Interviewer: This site on a bacterial Tox-ART-HYD1 domain-containing protein puts exposed hydrophobic side chains beside positive charges, so a binder has to cover the former without stranding the latter. Our binder is a nanobody, numbered sequentially along its chain.

The target sequence is: MDPLGLTTGGCGVTKSNKNILYHYTDDDGLAGILKSKEMRPSLKANNPKDARYGDGQYFTDIIPGTKTNAQLSRKFIRIPFLGDKFKNYIAVDVTGLDVVKGRDGVFVILNDGNLNINGRVVGFGVNE

The starting nanobody is: QVQLVESGGGLVQAGDSLRLSCAASGLTSNDYDLGWFRQAPGREREFVASIDDDGETTYGTDSVKGRFAISRDNAKNTMYLQMNSLKPEDTAVYYCAAFEEGESKKDYAYWGQGTQVTVSS

Predicted complex (target, then binder):
Amino acid sequence: MDPLGLTTGGCGVTKSNKNILYHYTDDDGLAGILKSKEMRPSLKANNPKDARYGDGQYFTDIIPGTKTNAQLSRKFIRIPFLGDKFKNYIAVDVTGLDVVKGRDGVFVILNDGNLNINGRVVGFGVNE
Amino acid sequence: QVQLVESGGGLVQAGDSLRLSCAASGLTSNDYDLGWFRQAPGREREFVASIDDDGETTYGTDSVKGRFAISRDNAKNTMYLQMNSLKPEDTAVYYCAAFEEGESKKDYAYWGQGTQVTVSS
Repeated sequence: MDPLGLTTGGCGVTKSNKNILYHYTDDDGLAGILKSKEMRPSLKANNPKDARYGDGQYFTDIIPGTKTNAQLSRKFIRIPFLGDKFKNYIAVDVTGLDVVKGRDGVFVILNDGNLNINGRVVGFGVNE
Repeated sequence: QVQLVESGGGLVQAGDSLRLSCAASGLTSNDYDLGWFRQAPGREREFVASIDDDGETTYGTDSVKGRFAISRDNAKNTMYLQMNSLKPEDTAVYYCAAFEEGESKKDYAYWGQGTQVTVSS
């Protein structure tokens, strides 16, 4: 696996050693994020399992291709059956953002609104 | 081959209890998770509860937590969902599901045919 970028399906991958975190999402989520350059917050009111550490944008340091979609599902929402929610990733440079660690492998930017990630996307693709 | 067979559904009155069973066969490892999902007409399939191979449970929403209880009997390869204090909004087709991690980071999810639960007011 090329840790500096992804080649299959990914076209915007750039080399970076900055503070890179990953957001895993389904097809609609990836398409929406790439179009808008914004990430919507996970809200406890919508789904408590998606916002265990507060409302905001959730990230991990788990590198794409190192855990299956079901392993990610089990790790982040404690059930393996929702792997489709984790089939794609987007690599985001979070340098300068206020990132709070929730637990091992789980990071959040606490936020009740959208996070602008324009200029921060360093890669995206399918988790394989 | 893996087979999941649900039973125990039916028509009940609000406030009643019902116990669903899921008999699992053909799983190739001891390390598998079992879960219940439900789908009401016109709605997306919804996670209800799961139980892992260590017996740890997870419940979908606060509306089921405390009313529903998932358990498993590994000797019988059978999972149960005890549903108490049933409400009309619990009306749905309930699906048993199993998850098994395969070789080379491949995942296998198996689903039953479903059993109808109808709660009349």

How do they meet?

Designer: All structures and binding effects here are model predictions, not experimental findings. The target presents a loop carrying R78, I79, P80 and F81, beside a helix bearing A70, Q71 and R74. The binder's F37, F47, T58, A97 and F99 cover the hydrophobic part of that loop. Its D33 pairs with R74, while CDR3 hydrogen-bonds to the target's G65, T68, A70 and Q71. Mutations are always in the binder, and each mutant is compared with the running best.

Interviewer: What does F99→Y do in CDR3?

Designer: It is expected to enhance affinity, and this mutant becomes the running best. The ring keeps its contacts with the target's A70, P80 and F81 and also meets R74. Elsewhere, binder D52 gains a salt bridge to R78, and S104 a backbone hydrogen bond to Q71. Tyrosine may suit this border between nonpolar and charged surface, though the benefit could be indirect.

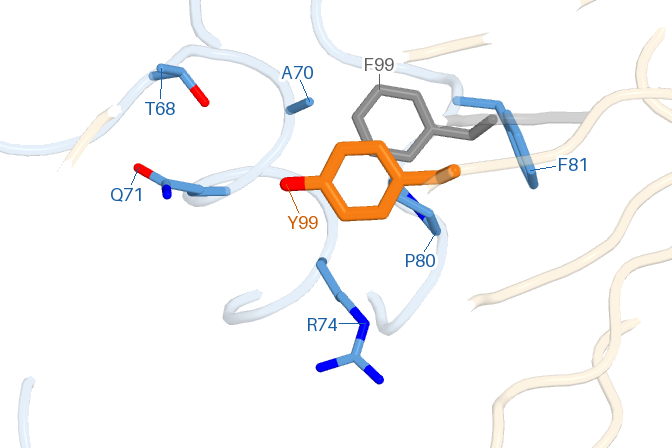
F99→Y near target A70, R74, P80 and F81, with the old side chain gray, the new one orange and target residues blue. In every panel, a dashed line is a polar contact in that particular model; only those that persist from model to model count as bonds in the text.

Interviewer: And G102→D, further along that loop?

Designer: The mutant is much less likely to bind, by the model, and is dropped. G102 has no steady target contact, yet with aspartate there is no reliable docking arrangement. Contacts don't explain this, though another acid among the binder's E100, E101 and E103 might disturb the loop.

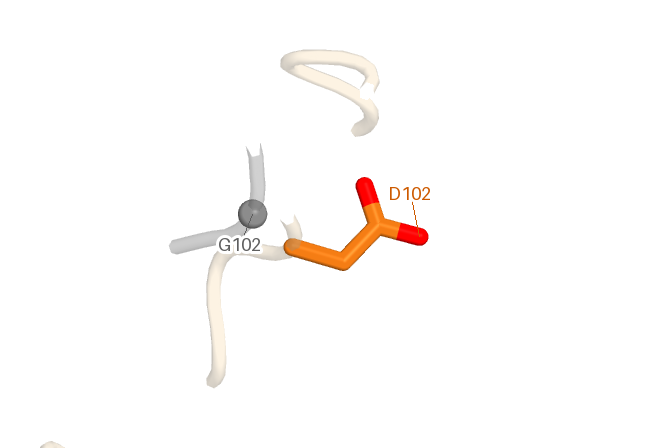
G102→D, with no target residue close enough to draw.

Interviewer: What about T58→F in CDR2?

Designer: This is expected to help greatly, and it is carried forward. Threonine lies against only I79 of the target, while phenylalanine reaches R78 too. A broad ring can plausibly cover both the isoleucine and the arginine's long side chain, which suits such a mixed surface.

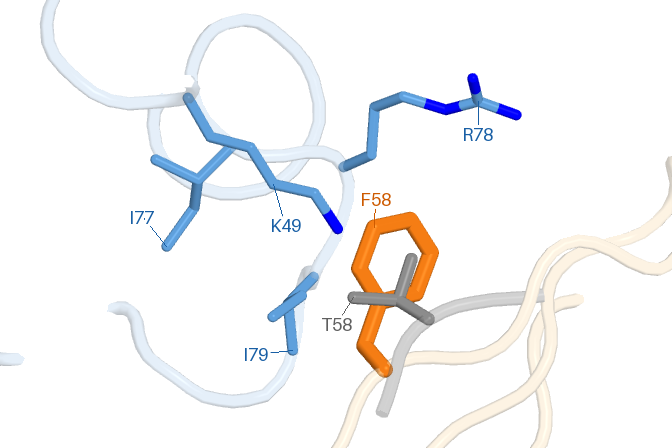
T58→F beside target K49, I77, R78 and I79.

Interviewer: How do D52→G, F58→Y, Y99→N and K106→G fare together?

Designer: They are expected to reduce affinity sharply, so none is kept. The model cannot place this mutant convincingly. It gives up the acid paired with target R78 and the ring against P80 and F81, and adds a hydroxyl to the ring beside I79. Binder K106 only grazes Q71. No single mutation can be blamed.

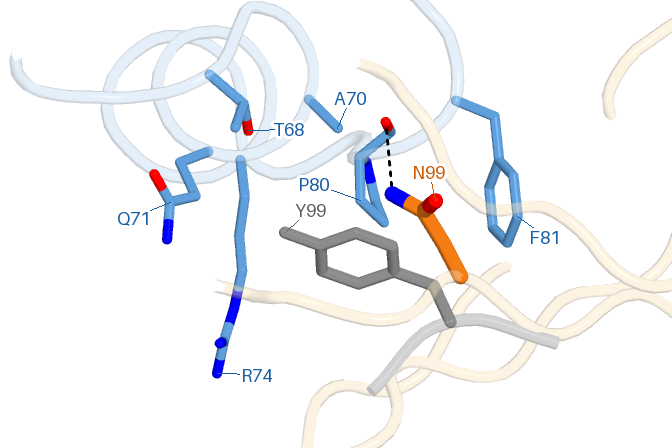
Y99→N near target A70, R74, P80 and F81.

Interviewer: Take T57→S, E101→V, S104→W and K105→G as a set.

Designer: By the model, binding is far less likely, and the set is discarded. No dependable complex emerges. In the running best, E101 pairs with target R74, S104 bonds through its backbone to Q71, and K105 lies along G65, T66 and T68, while T57 makes no lasting contact. Changing three CDR3 contacts at once may unseat the loop.

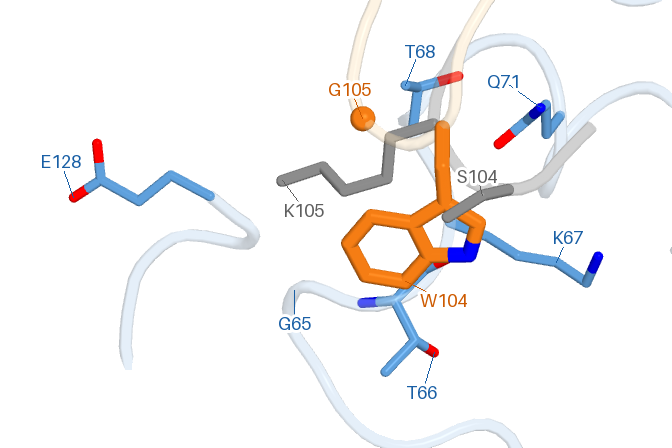
K105→G and S104→W near target G65, T66, K67, T68, Q71 and E128.

Interviewer: What happens with E101→V alone?

Designer: It is expected to hurt, though less than the whole set, and is not kept. Glutamate rests against the target's Q71 and forms a salt bridge with R74. Valine still touches R74 but cannot balance its charge, a likely reason for the decline. Binder K105 also loses contact with T68.

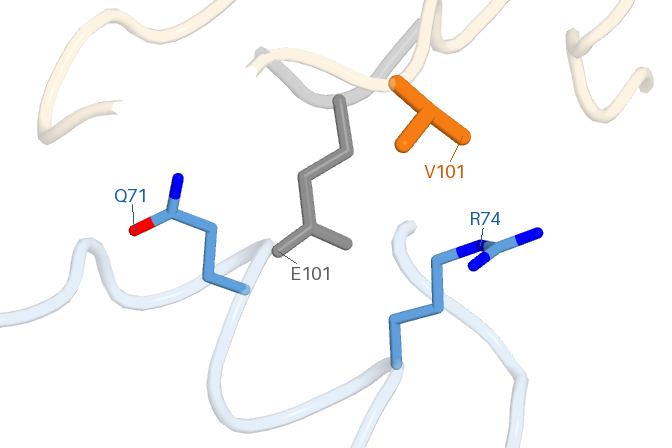
E101→V beside target Q71 and R74.

Interviewer: And T57→S alone?

Designer: Predicted affinity is about the same, so the running best stands. Neither residue holds a steady contact with the target. Even next to the binder's F58, losing this methyl group seems to matter little.

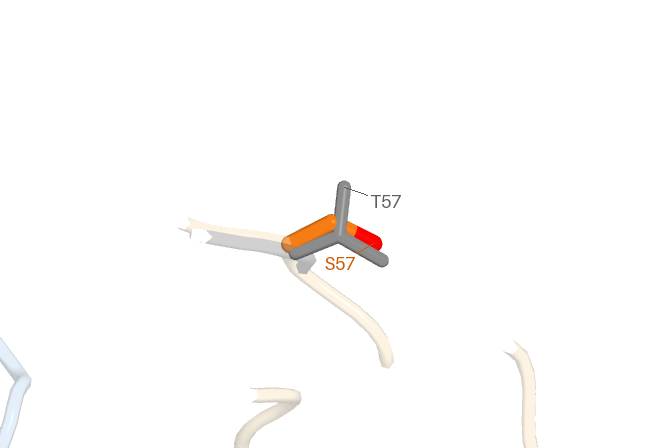
T57→S, with no target residue close enough to draw.

Interviewer: What comes of A109→E, near the end of CDR3?

Designer: It is expected neither to help nor to hurt appreciably, and is set aside. Alanine stays clear of the target, and glutamate only brushes F81. The new charge finds no partner there, which fits the neutral result.

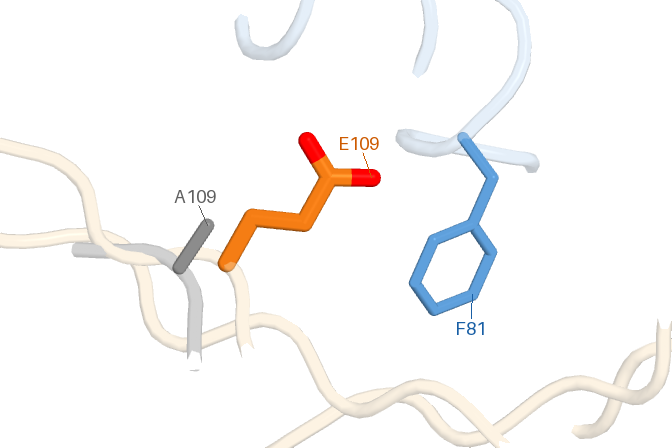
A109→E near target F81.

Interviewer: How about D33→G, L34→S, D53→Y and S104→R combined?

Designer: A large reduction in affinity is expected, and the mutant is rejected. Its placement on the target is uncertain. Binder D33 normally pairs with R74 and sits against P80 and F81, so glycine removes a lot. But S104 also bonds to Q71, and L34 and D53 lightly touch F81 and R74 respectively, so the cause cannot be isolated.

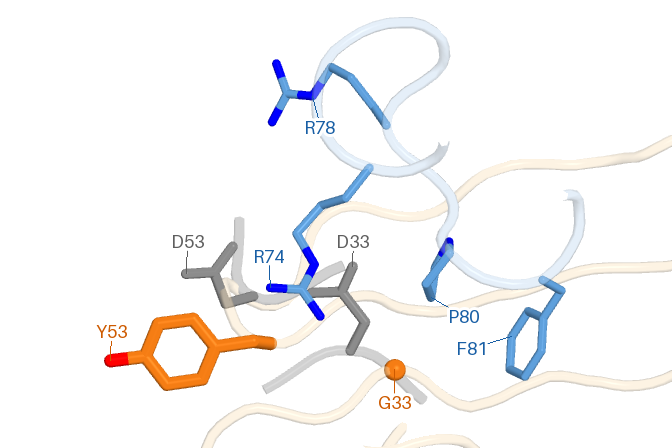
D33→G and D53→Y near target R74, R78, P80 and F81.

Interviewer: What does the model make of G35→R in CDR1?

Designer: It finds the mutant much less likely to bind, so glycine stays. G35 just grazes the target's F81, and with arginine no credible complex forms. I infer that having no side chain here leaves room for F81, whereas arginine would push bulk and charge against it.

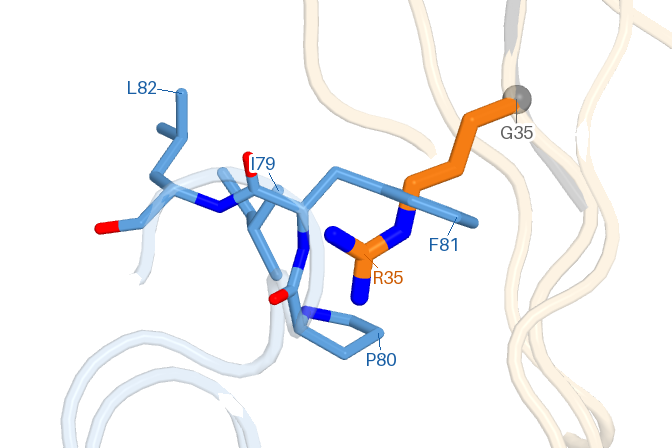
G35→R laid onto the earlier design's pose, near target I79, P80, F81 and L82.

Interviewer: And D33→L by itself?

Designer: That is expected to hurt badly and is not adopted. Aspartate contacts the target's P80 and F81 while pairing with R74, and the leucine mutant has no trustworthy pose. Leucine might seem suited to those nonpolar neighbours, but the position apparently needs a compact acid for the arginine.

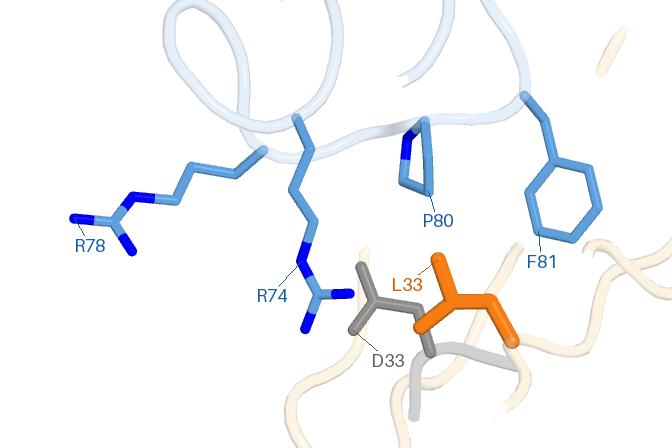
D33→L near target R74, R78, P80 and F81.

Interviewer: What about S50→T in CDR2?

Designer: It is expected to reduce affinity, so serine remains. Serine lies against the target's F81, and threonine touches both F81 and I79. Added contact need not mean a better fit, and the extra methyl group may crowd a snug spot.

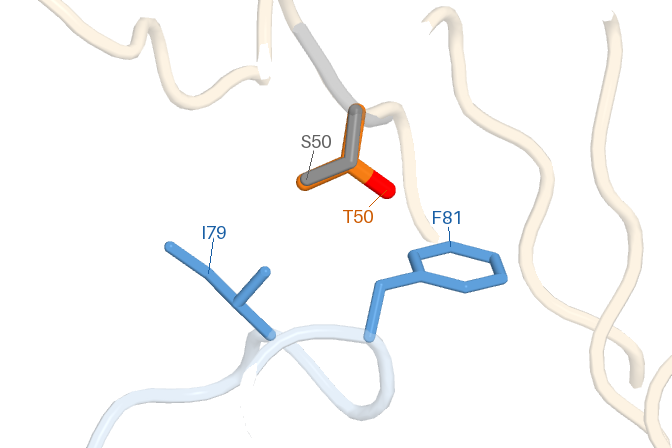
S50→T beside target I79 and F81.

Interviewer: Suppose T57→S and A109→E come together with E100→Y and G102→R.

Designer: This mutant is more likely to bind, by the model, and becomes the running best with all four mutations. S57, Y100 and R102 make no steady target contact, and E109 only skims F81. The contacts shift nearby instead. Binder E103 and K105 gain backbone hydrogen bonds to Q71, S104 trades its bond to Q71 for one to K67, and K105 leaves T68.

CDR3 may be settling differently. T57→S and A109→E are each neutral alone, which points toward the other two but credits neither individually. R102 does show that glycine is not essential in this setting.

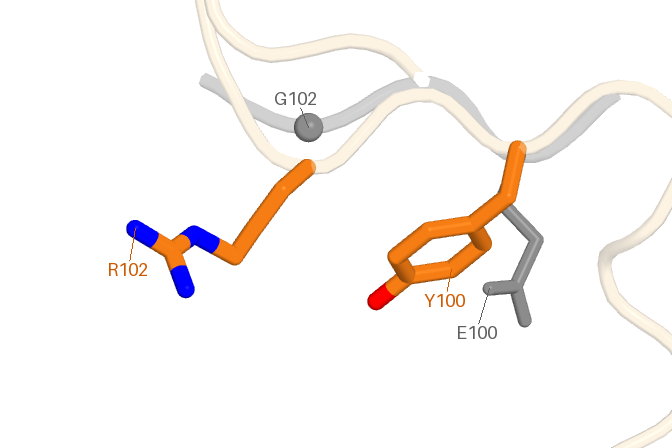
G102→R and E100→Y, with no target residue close enough to draw.

Interviewer: How does E101→V fare on this background?

Designer: Again it is expected to hurt, and glutamate is retained. Valine touches target R74 but loses the salt bridge and the Q71 contact. Binder E103 loses its bond to Q71, S104 switches from K67 back to Q71, and K105 leaves K67. The same penalty on two backgrounds suggests that E101 helps anchor the loop.

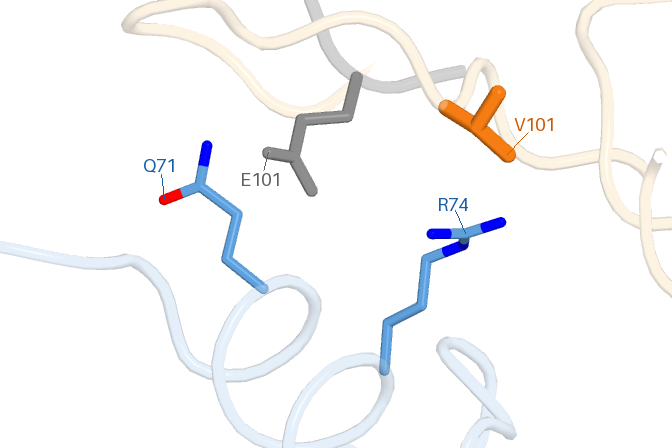
E101→V on the updated background, beside target Q71 and R74.

Interviewer: What of D33→E, L34→Y, D54→K and Y99→F together?

Designer: The mutant is less likely to bind, by the model, and is passed over. E33 keeps the salt bridge to target R74 but loses F81, and binder D53 loses its own bridge to R74. K54 gives up a faint contact with R78, while S104 moves from K67 to the T66 backbone. Y34 and F99 touch what their predecessors did, so reaching R74 does not require the hydroxyl at 99. The longer acid may fit less well, but that is not isolated here.

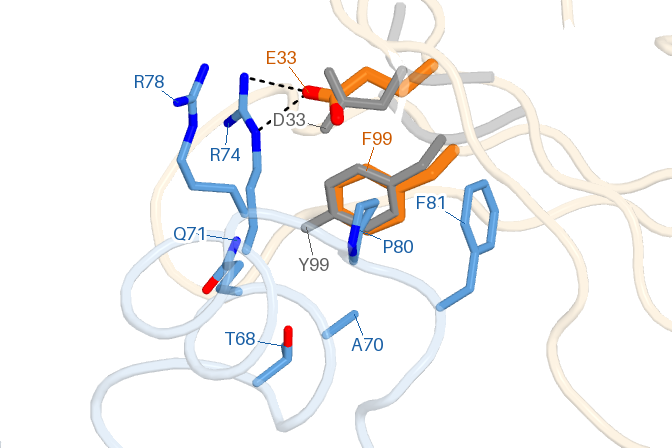
Y99→F and D33→E near target A70, R74, P80 and F81.

Interviewer: And G35→D?

Designer: Affinity is expected to fall steeply, so the running best is unchanged. Glycine's light contact with target F81 gives way to no well-defined complex. Since both charges fare badly here, the likely problem is crowding or burying a charge, whatever its sign.

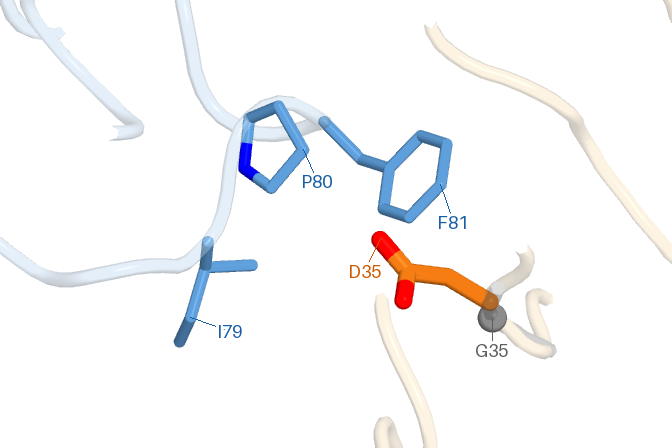
G35→D laid onto the earlier design's pose, near target I79, P80 and F81.

Interviewer: What does N30→S do in CDR1?

Designer: The model leaves the likelihood of binding essentially unchanged, and asparagine stays. Neither small polar side chain engages the target steadily, so there is little to gain or lose.

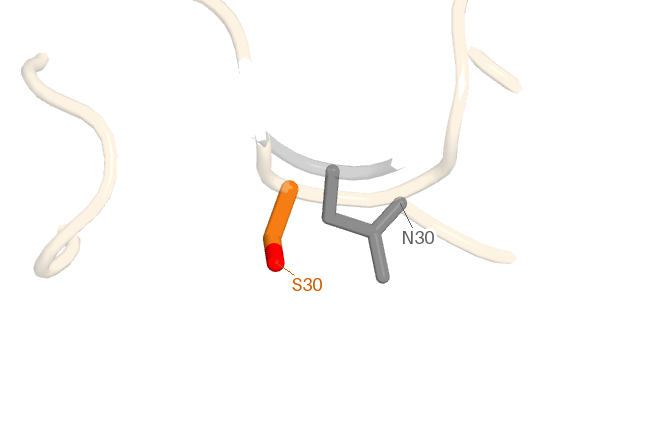
N30→S, with no target residue close enough to draw.

Interviewer: How do D52→S, F58→L, Y99→K and D107→N do as a group?

Designer: They are expected to hurt severely, and none is carried forward. The model finds no secure pose. The mutant loses an acid paired with target R78 and both rings over the R78 to F81 loop, puts a positive charge near R74, and alters the residue hydrogen-bonded to T68. Any of these could contribute.

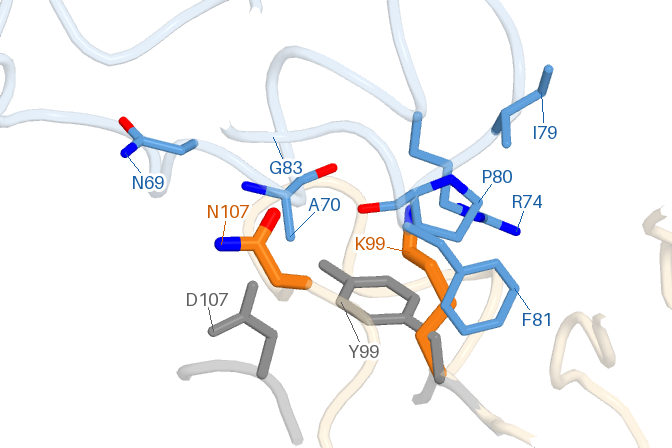
Y99→K and D107→N laid onto the earlier design's pose, near target A70, R74, P80 and F81.

Interviewer: Which design comes out best overall?

Designer: The one carrying T57→S, T58→F, F99→Y, E100→Y, G102→R and A109→E. By the model it is far more likely to bind than the start, and its interface is predicted with confidence.

Its sequence is: QVQLVESGGGLVQAGDSLRLSCAASGLTSNDYDLGWFRQAPGREREFVASIDDDGESFYGTDSVKGRFAISRDNAKNTMYLQMNSLKPEDTAVYYCAAYYERESKKDYEYWGQGTQVTVSS

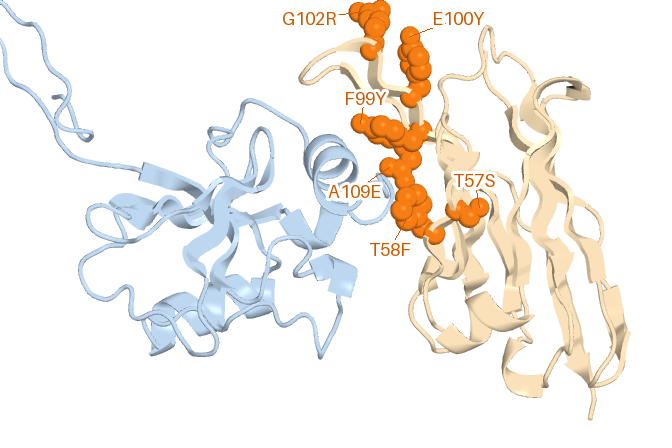
The final complex, with the target pale blue, the binder pale orange and side chains that differ from the start as orange spheres.

Interviewer: So what does this target want from a binder?

Designer: The predictions favor a close-fitting, largely aromatic cover for the target's I79 to L82, ringed by acids. On the binder, F58 spans R78 and I79, Y99 covers A70, R74, P80 and F81, and framework F37 and F47 complete the cover. Beside F81, small residues are favored: glycine at 35 and serine at 50.

Target R74 draws the binder's D33, D53 and E101, while R78 draws D52 and E56. Single mutations support the acids at 33 and 101, while the others rest mainly on modelled contacts. Binder residues 103 to 105 and D107 add hydrogen bonds around the target's K67, T68 and Q71.

The predictions argue against replacing D33 or E101 with hydrophobic residues, putting a charged side chain at 35, enlarging 50, or placing aspartate at 102. Positions 30, 57 and 109 tolerate the changes tried, but even a residue without target contacts can matter.